Our target is a LuxR family transcriptional regulator from Burkholderiales, possibly just one domain of it. The site we are looking at is mostly helical, a hydrophobic patch with charged residues around its edge.

Here is the target: MDKEDSTVLDDNVESRAAFEQIAEFARELGFEHCCHGLRMPVPVTRPRTVFYTNYPPEWERLYRERGYLEIDPTVLHGMRSSSAIVWSDEFFSTVPEFWQTAQSYGLRYGWAQSRRDPEGIYSMLVLARSGPALDIEELRDKEERLSWLLGKSHFLAKQACSDPVINEKMPLLSGREVEVLRWSADGKSAAIIAALMNISERTVAFHINSVVQKLGVNNKTSAVARASMLGLLW

And here is the 82-residue minibinder we start from: SLTEAYGEEFIRQLEANPEAQAELAEAGVSRAEAKEVFKEAVRELFEEIGGERPIARRTFKLLRAKALMKLLLDNAPWKRRR

Predicted starting complex, target first:
Amino acid sequence: MDKEDSTVLDDNVESRAAFEQIAEFARELGFEHCCHGLRMPVPVTRPRTVFYTNYPPEWERLYRERGYLEIDPTVLHGMRSSSAIVWSDEFFSTVPEFWQTAQSYGLRYGWAQSRRDPEGIYSMLVLARSGPALDIEELRDKEERLSWLLGKSHFLAKQACSDPVINEKMPLLSGREVEVLRWSADGKSAAIIAALMNISERTVAFHINSVVQKLGVNNKTSAVARASMLGLLW
Amino acid sequence: SLTEAYGEEFIRQLEANPEAQAELAEAGVSRAEAKEVFKEAVRELFEEIGGERPIARRTFKLLRAKALMKLLLDNAPWKRRR
Repeated sequence: MDKEDSTVLDDNVESRAAFEQIAEFARELGFEHCCHGLRMPVPVTRPRTVFYTNYPPEWERLYRERGYLEIDPTVLHGMRSSSAIVWSDEFFSTVPEFWQTAQSYGLRYGWAQSRRDPEGIYSMLVLARSGPALDIEELRDKEERLSWLLGKSHFLAKQACSDPVINEKMPLLSGREVEVLRWSADGKSAAIIAALMNISERTVAFHINSVVQKLGVNNKTSAVARASMLGLLW
Repeated sequence: SLTEAYGEEFIRQLEANPEAQAELAEAGVSRAEAKEVFKEAVRELFEEIGGERPIARRTFKLLRAKALMKLLLDNAPWKRRR
């Protein structure tokens, strides 16, 4: 991953304003620190990430310099699961130096959760504070508000984001085009697809070429990958 | 007016966006209320720049984001007032 192209600070005025409102709401919930990340599903090799924090700037600098994105348990958990996580010594047990450093900047008690929408756009909300501890009674009291804020932060960040994946009209794939792509994703040849769909191979090729143009890619492999990542194969 | 025209465009975009419609419905926000909040953002811009004139696409997007933030965050279920 190219860290310079996916920097922590993307100073888009619209996205910054959205983040600041989310962060103010987080403060009302008792969390002085907030981080919101939004990740595009394409391109696959260099996914663009837009994120904002009100963390101490020195922590943001160290995080980038030391490559912590690749080892941060909160990030790794969110990529694998949409379940909420509450920070604990045990949760960070494999990265004690990271954890000790984060705590020294006031990131001691935290809650995080991620979501992915049907278009493949991913976000994570991280709320943190220096104290008091986030116990089960507080979590129970706040869980609906935290879940609500996750949903609103995801939606609002998307509305403010300038990325072409969000802002360009998604092409409509026909039922035939989707069907051809689904068989292609299962590794079927054009001849087999033609037989399965009771159409000519020329018609299969026509649908593939149409999808390639609609998705702005160069070949069938890229069309299948892009359609899959964008949730278009349903 | 130009403000009214931009209000209609905002509504047209909302009606073409099922996710936005679902978010506003959850917040209990009517079509008319959403339009008026957006139009107020447009009016504030026009007052700031000294008159009505065509709005760049990026500026429209900023105003749309501001309106949606206001409509959704001000209407959190536990904060809603009558």

The patch includes target F25, W148, F155 and L156. The binder covers it mainly with helix 4 and the following loop, while helix 2 offers glutamates to target K152 and K158. Every structure and binding effect I describe is a computational prediction, and none is a measurement. In each round, a script makes one mutation in the best binder so far, which I call the running best.

## Round 1: W78->Y

We begin with W78->Y, in the loop after helix 4, which is predicted to impair binding. Tryptophan rests against target F25, R145 and W148, and so does tyrosine. With the same partners, the likely difference is that the smaller ring covers them less fully. We keep tryptophan.

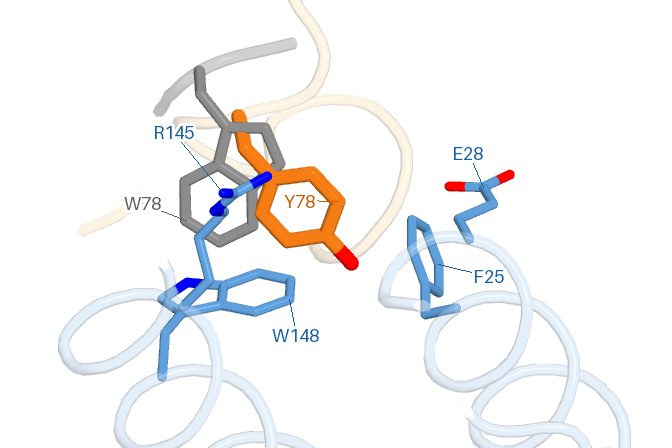
W78->Y, with the old side chain in gray, the new one in orange, and target F25, E28, R145 and W148 in blue. Dashes in these pictures mark polar contacts in a single prediction; the text follows the consensus of the predictions, so the two can differ.

## Round 2: E23->A

On helix 2, E23->A is computed to be unfavorable. The glutamate does two jobs, forming a salt bridge with target K152 and lying against target F155. Alanine, short and uncharged, only grazes that lysine. Losing both interactions probably explains the cost, and E23 stays.

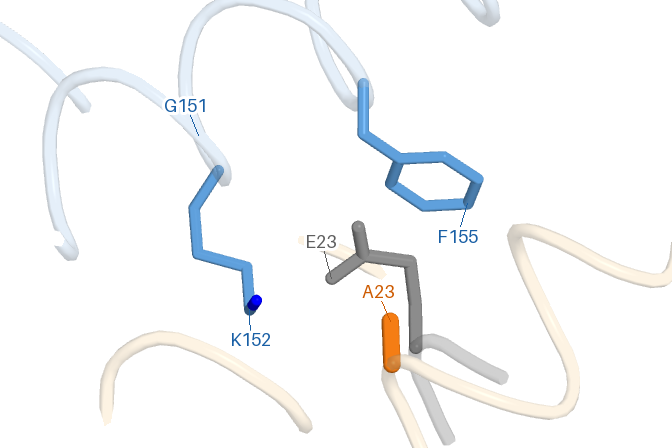
E23->A beside target G151, K152 and F155.

## Round 3: M69->L

With M69->L, on helix 4, we expect a weaker binder. Methionine touches target A17, A18, Q21 and L156, and leucine keeps all but A17. Both are hydrophobic, so shape may be the issue: a bulky, branched side chain could fit less easily than a flexible one. Leucine is set aside.

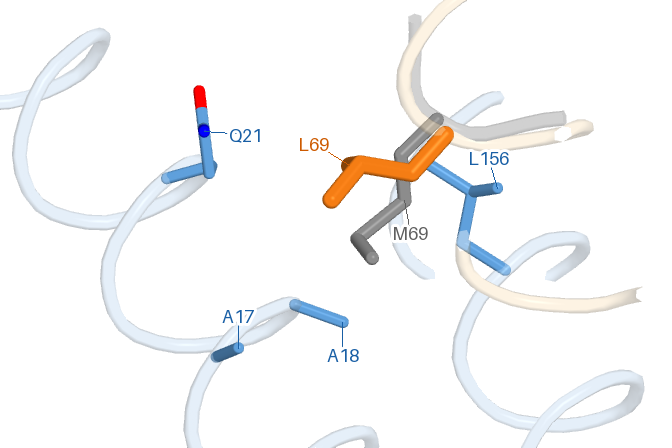
M69->L among target A17, A18, Q21 and L156.

## Round 4: P77->Q

Back in the loop, P77->Q leaves predicted binding about the same. Proline leans on target W148, whereas glutamine finds no lasting partner. The binder shifts, gaining a salt bridge from its R64 to target E14 and losing one from its E26 to target K152, among other exchanges. These may cancel out, and the running best is unchanged.

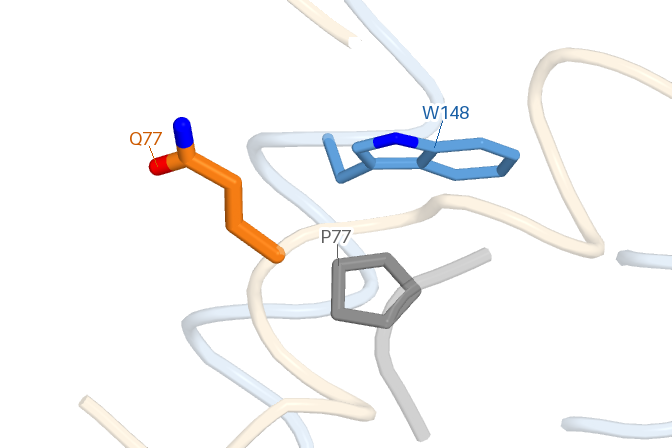
P77->Q next to target W148.

## Round 5: E19->D

E19->D, on helix 2, is predicted to impair binding. Glutamate touches target F155 and pairs with target K158, while sitting near the like charges of target D117 and E119. Aspartate keeps both useful contacts and is no longer close to D117, so the contacts alone do not explain the result. Perhaps its shorter reach gives poorer geometry. We keep glutamate.

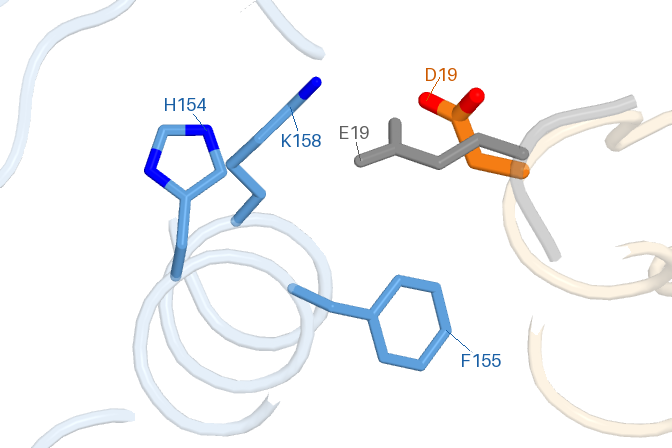
E19->D with target H154, F155 and K158.

## Round 6: E19->Q

At the same position, E19->Q is computed to be unfavorable. Glutamine preserves the length and the contact with target F155. Being neutral, it escapes the repulsion from nearby acids but gives up the salt bridge to target K158. I infer that the bridge is worth more than the repulsion costs, and E19 remains.

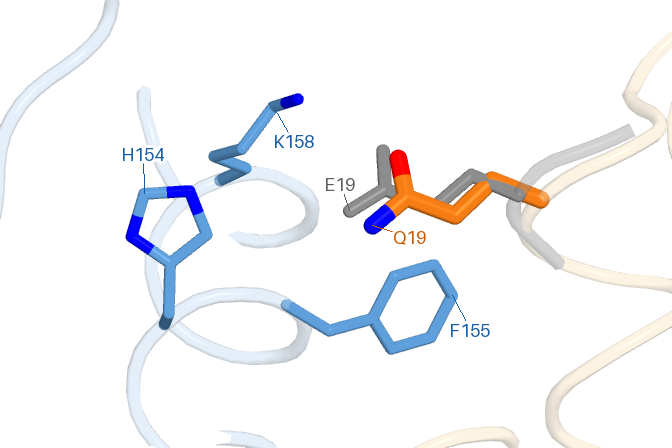
E19->Q with target H154, F155 and K158.

## Round 7: A56->T

The loop mutation A56->T has essentially no predicted effect on binding. Neither side chain holds a contact with the target, so threonine's added methyl and hydroxyl groups presumably have nothing there to work with. We continue with the starting design.

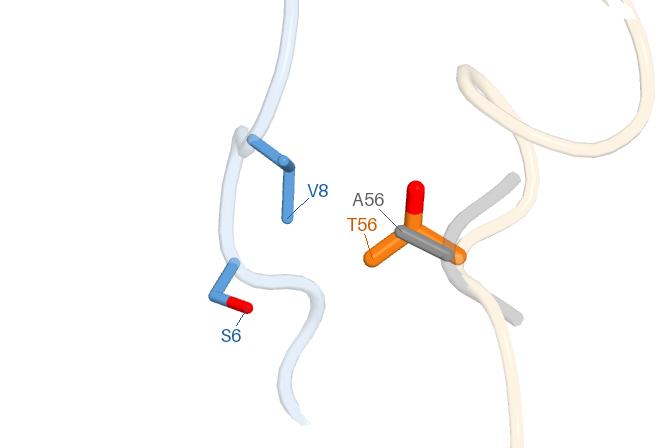
A56->T near target S6 and V8, with the old binder laid onto the new pose.

## Round 8: E26->V

E26->V, on helix 2, is expected to bind about as well as the running best. The salt bridge to target K152 disappears, and valine makes no stable contact in its place. Helix 4 gains some contacts and loses others. That bridge seems dispensable, perhaps because binder E23 pairs with the same lysine. The mutation is not carried forward.

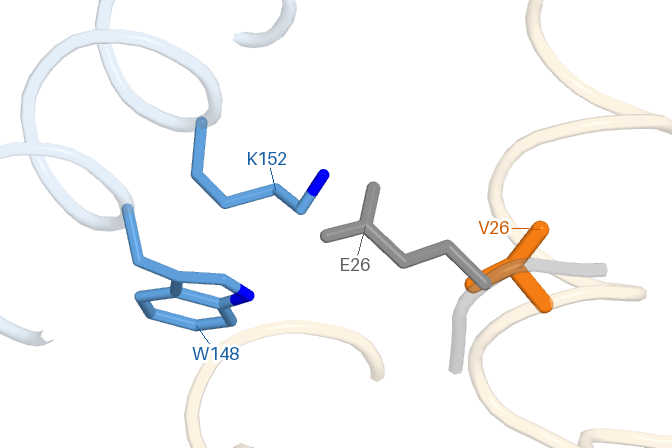
E26->V beside target W148 and K152.

## Round 9: L73->W

On helix 4, L73->W is predicted to improve binding. Leucine meets target Q21, W148 and L156, while tryptophan sits against target F25 and W148. An aromatic side chain plausibly suits these two aromatic neighbors.

The binder also moves: among other changes, its R64 gains a salt bridge to target E14 and its L68 leaves target Q159. The benefit may therefore extend beyond the ring itself. This variant becomes the running best.

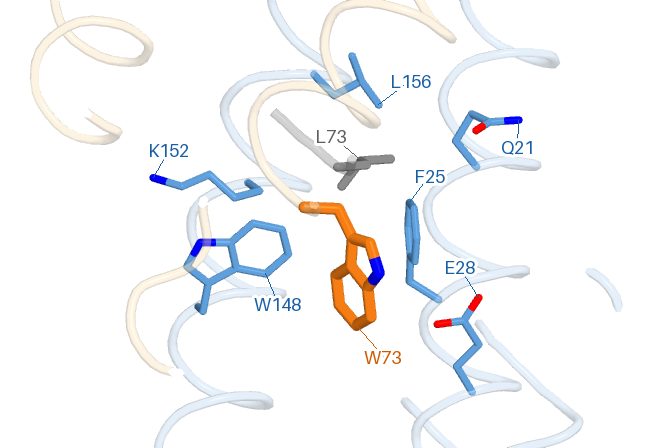
L73->W among target Q21, F25, E28, W148, K152 and L156.

## Round 10: W73->F

Staying at that position, W73->F gives what we expect to be a stronger binder. Phenylalanine retains target F25 and W148 and adds target Q21 and L149. Nearby, binder M69 trades target F25 for A17 and A18, and binder L72 gains target L156, although the salt bridge to target E14 goes.

My reading is that the smaller ring keeps the aromatic packing while letting the helix settle more snugly. We carry F73 forward.

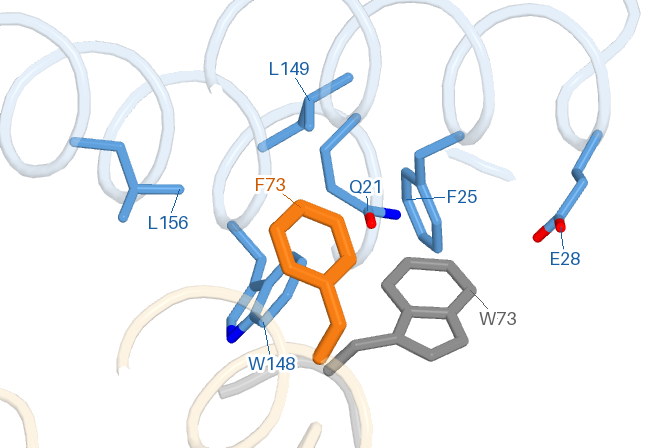
W73->F among target Q21, F25, E28, W148, L149 and L156.

## Round 11: L62->R

Earlier along helix 4, L62->R is computed to be unfavorable. Leucine lies against target V13 and E14. You might expect arginine to pair with that glutamate, but it touches E14 without forming a salt bridge and loses V13. It apparently gives up hydrophobic contact for little return, so L62 stays.

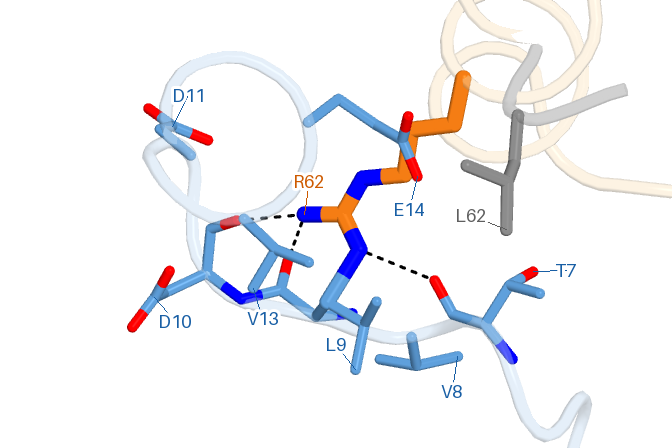
L62->R with target T7, V8, L9, D10, D11, V13 and E14.

## Round 12: R58->K

R58->K, also on helix 4, is computed to be roughly neutral. Arginine only brushes target E14, and lysine does the same. With the charge preserved and so little contact, there is probably not much at stake. The running best keeps arginine.

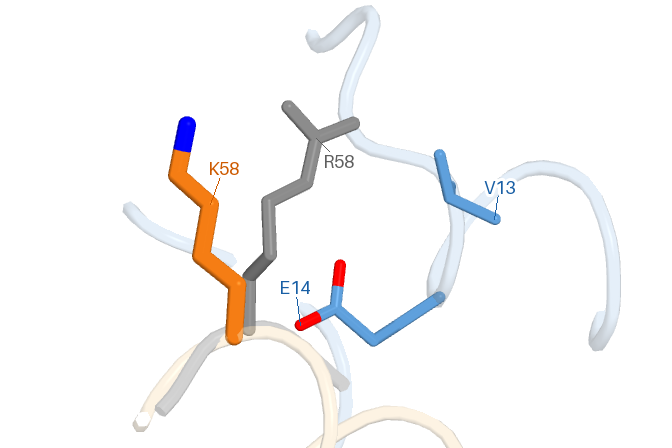
R58->K beside target V13 and E14.

## Round 13: M69->A

Now take M69->A, on the same helix, which is predicted to improve binding. Alanine keeps methionine's contacts with target Q21 and L156 and gives up target A17 and A18. But notice what happens elsewhere: binder F73 reaches target I22, binder R58 meets target V13, and binder R64 forms a salt bridge with target E14.

Removing bulk may let the whole helix seat better, which would also fit leucine's poor showing here, though that was before F73 was present. A69 joins the running best.

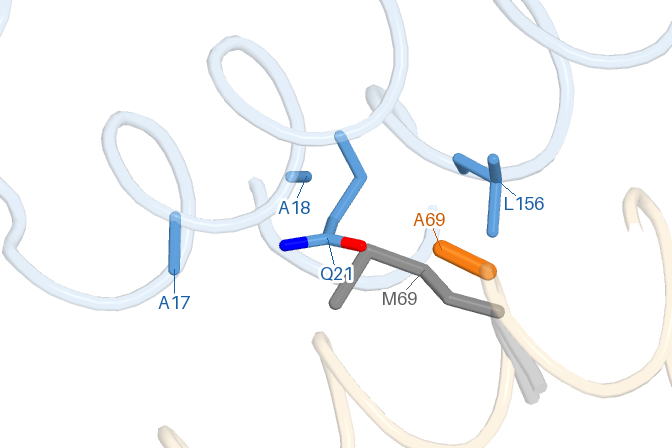
M69->A among target A17, A18, Q21 and L156.

## Round 14: R58->H

With R58->H, predicted binding hardly changes. In the running best, arginine now rests on target V13, and the shorter histidine has no persistent partner. That suggests this peripheral contact contributes little. Histidine is not adopted.

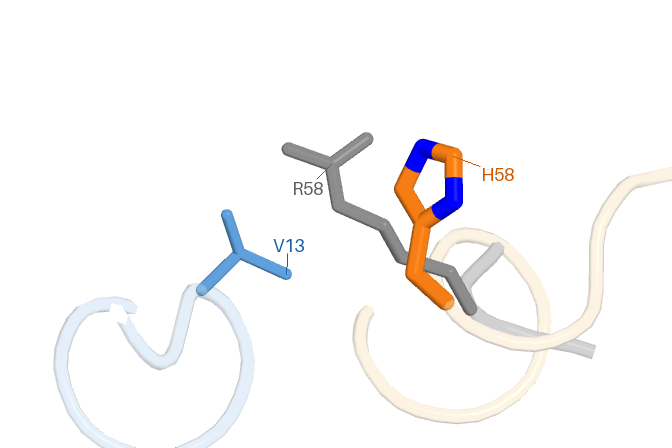
R58->H next to target V13.

## Round 15: K79->R

In the loop after helix 4, K79->R is expected to make neither a stronger nor a weaker binder. Both side chains lie along target F25 and form a salt bridge with target E28. A long chain with a positive tip seems to serve either way, and we stay with lysine.

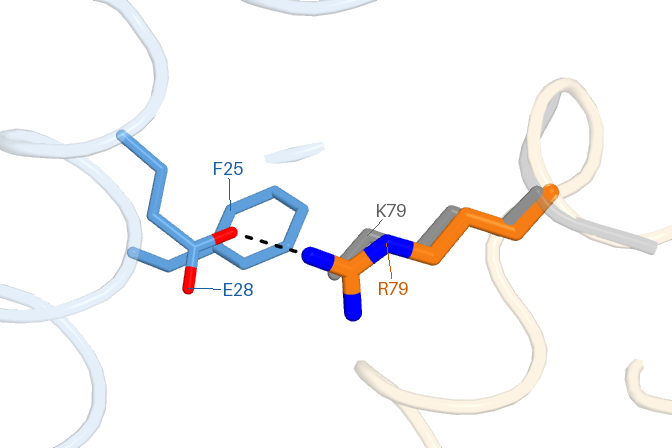
K79->R beside target F25 and E28.

## Round 16: K61->R

K61->R, on helix 4, makes little difference to computed binding. Lysine touches target E14, and arginine adds a salt bridge to that contact. Why no gain? Possibly because binder R64 already pairs with that glutamate, leaving little for another positive charge to earn. K61 remains.

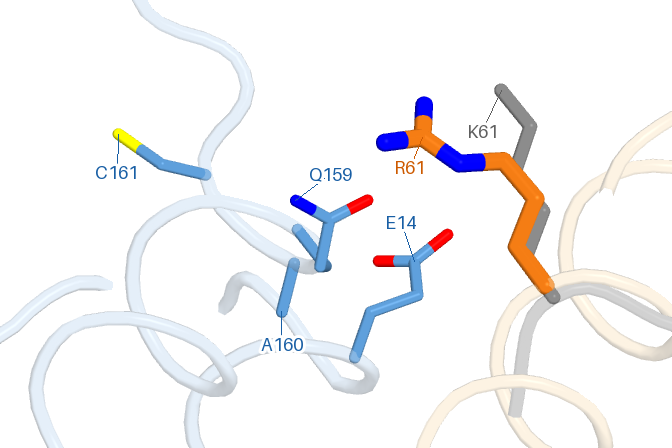
K61->R with target E14, Q159, A160 and C161.

## Round 17: L72->K

L72->K, further along helix 4, is predicted to impair binding severely. Leucine nestles among target K152, F155 and L156. With lysine, the binder cannot be placed reliably, so I have no new contacts to describe. The likely trouble is a positive charge forced against hydrophobic residues and next to a target lysine. We keep leucine.

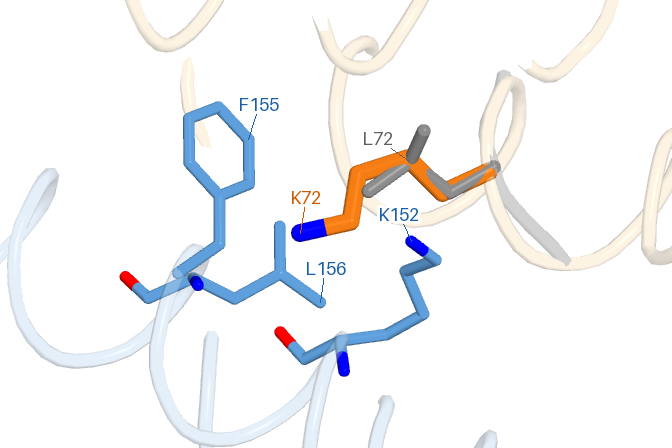
L72->K with target K152, F155 and L156, the variant laid onto the earlier design's pose.

## Round 18: L68->D

One helical turn away, L68->D is computed to be strongly unfavorable. Leucine sits against target Q159, whereas aspartate only skims target L156 and Q159. The binder shifts, and its R64 loses the salt bridge to target E14. Earlier rounds lose the Q159 contact without a predicted penalty, so I suspect the cost comes from placing a charge beside the hydrophobic patch. L68 stays.

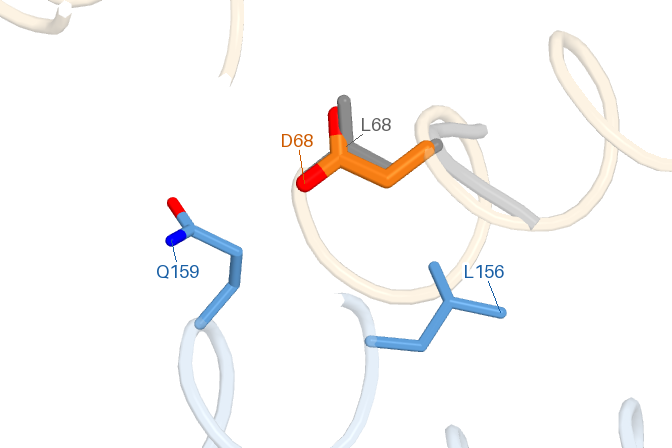
L68->D beside target L156 and Q159.

## The design as a whole

The overall best is the design from round 13: SLTEAYGEEFIRQLEANPEAQAELAEAGVSRAEAKEVFKEAVRELFEEIGGERPIARRTFKLLRAKALAKLLFDNAPWKRRR

It differs from the start by L73->F, reached by way of tryptophan, and M69->A. It is expected to be a much stronger binder than the start, and its interface is modelled with confidence.

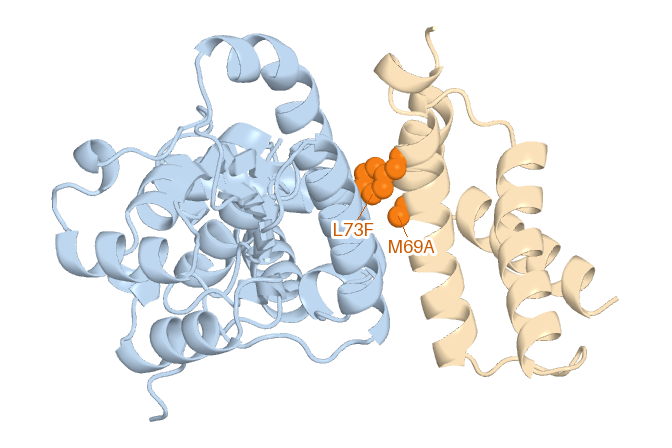
The whole final complex, with the target in pale blue, the binder in pale orange, and the changed side chains, A69 and F73, as orange spheres.

So what does this target want? The predictions favor a hydrophobic face on binder helix 4, with each side chain sized to its place. That means a small alanine at 69, leucines at 68 and 72, and an aromatic ring at 73 against target F25 and W148, preferably phenylalanine. On either side, they prefer leucine to arginine at binder position 62, and tryptophan to tyrosine at 78.

Around that core, they favor glutamates at binder positions 19 and 23, which both touch target F155 while pairing with target K158 and K152 respectively. Binder positions 61 and 79 accept either lysine or arginine, and 26, 56, 58 and 77 tolerate the replacements tried.

The predictions argue against shortening or neutralizing those two glutamates, and against bulk at binder position 69. Above all, they favor keeping charge out of positions 68 and 72, where the computed losses are largest.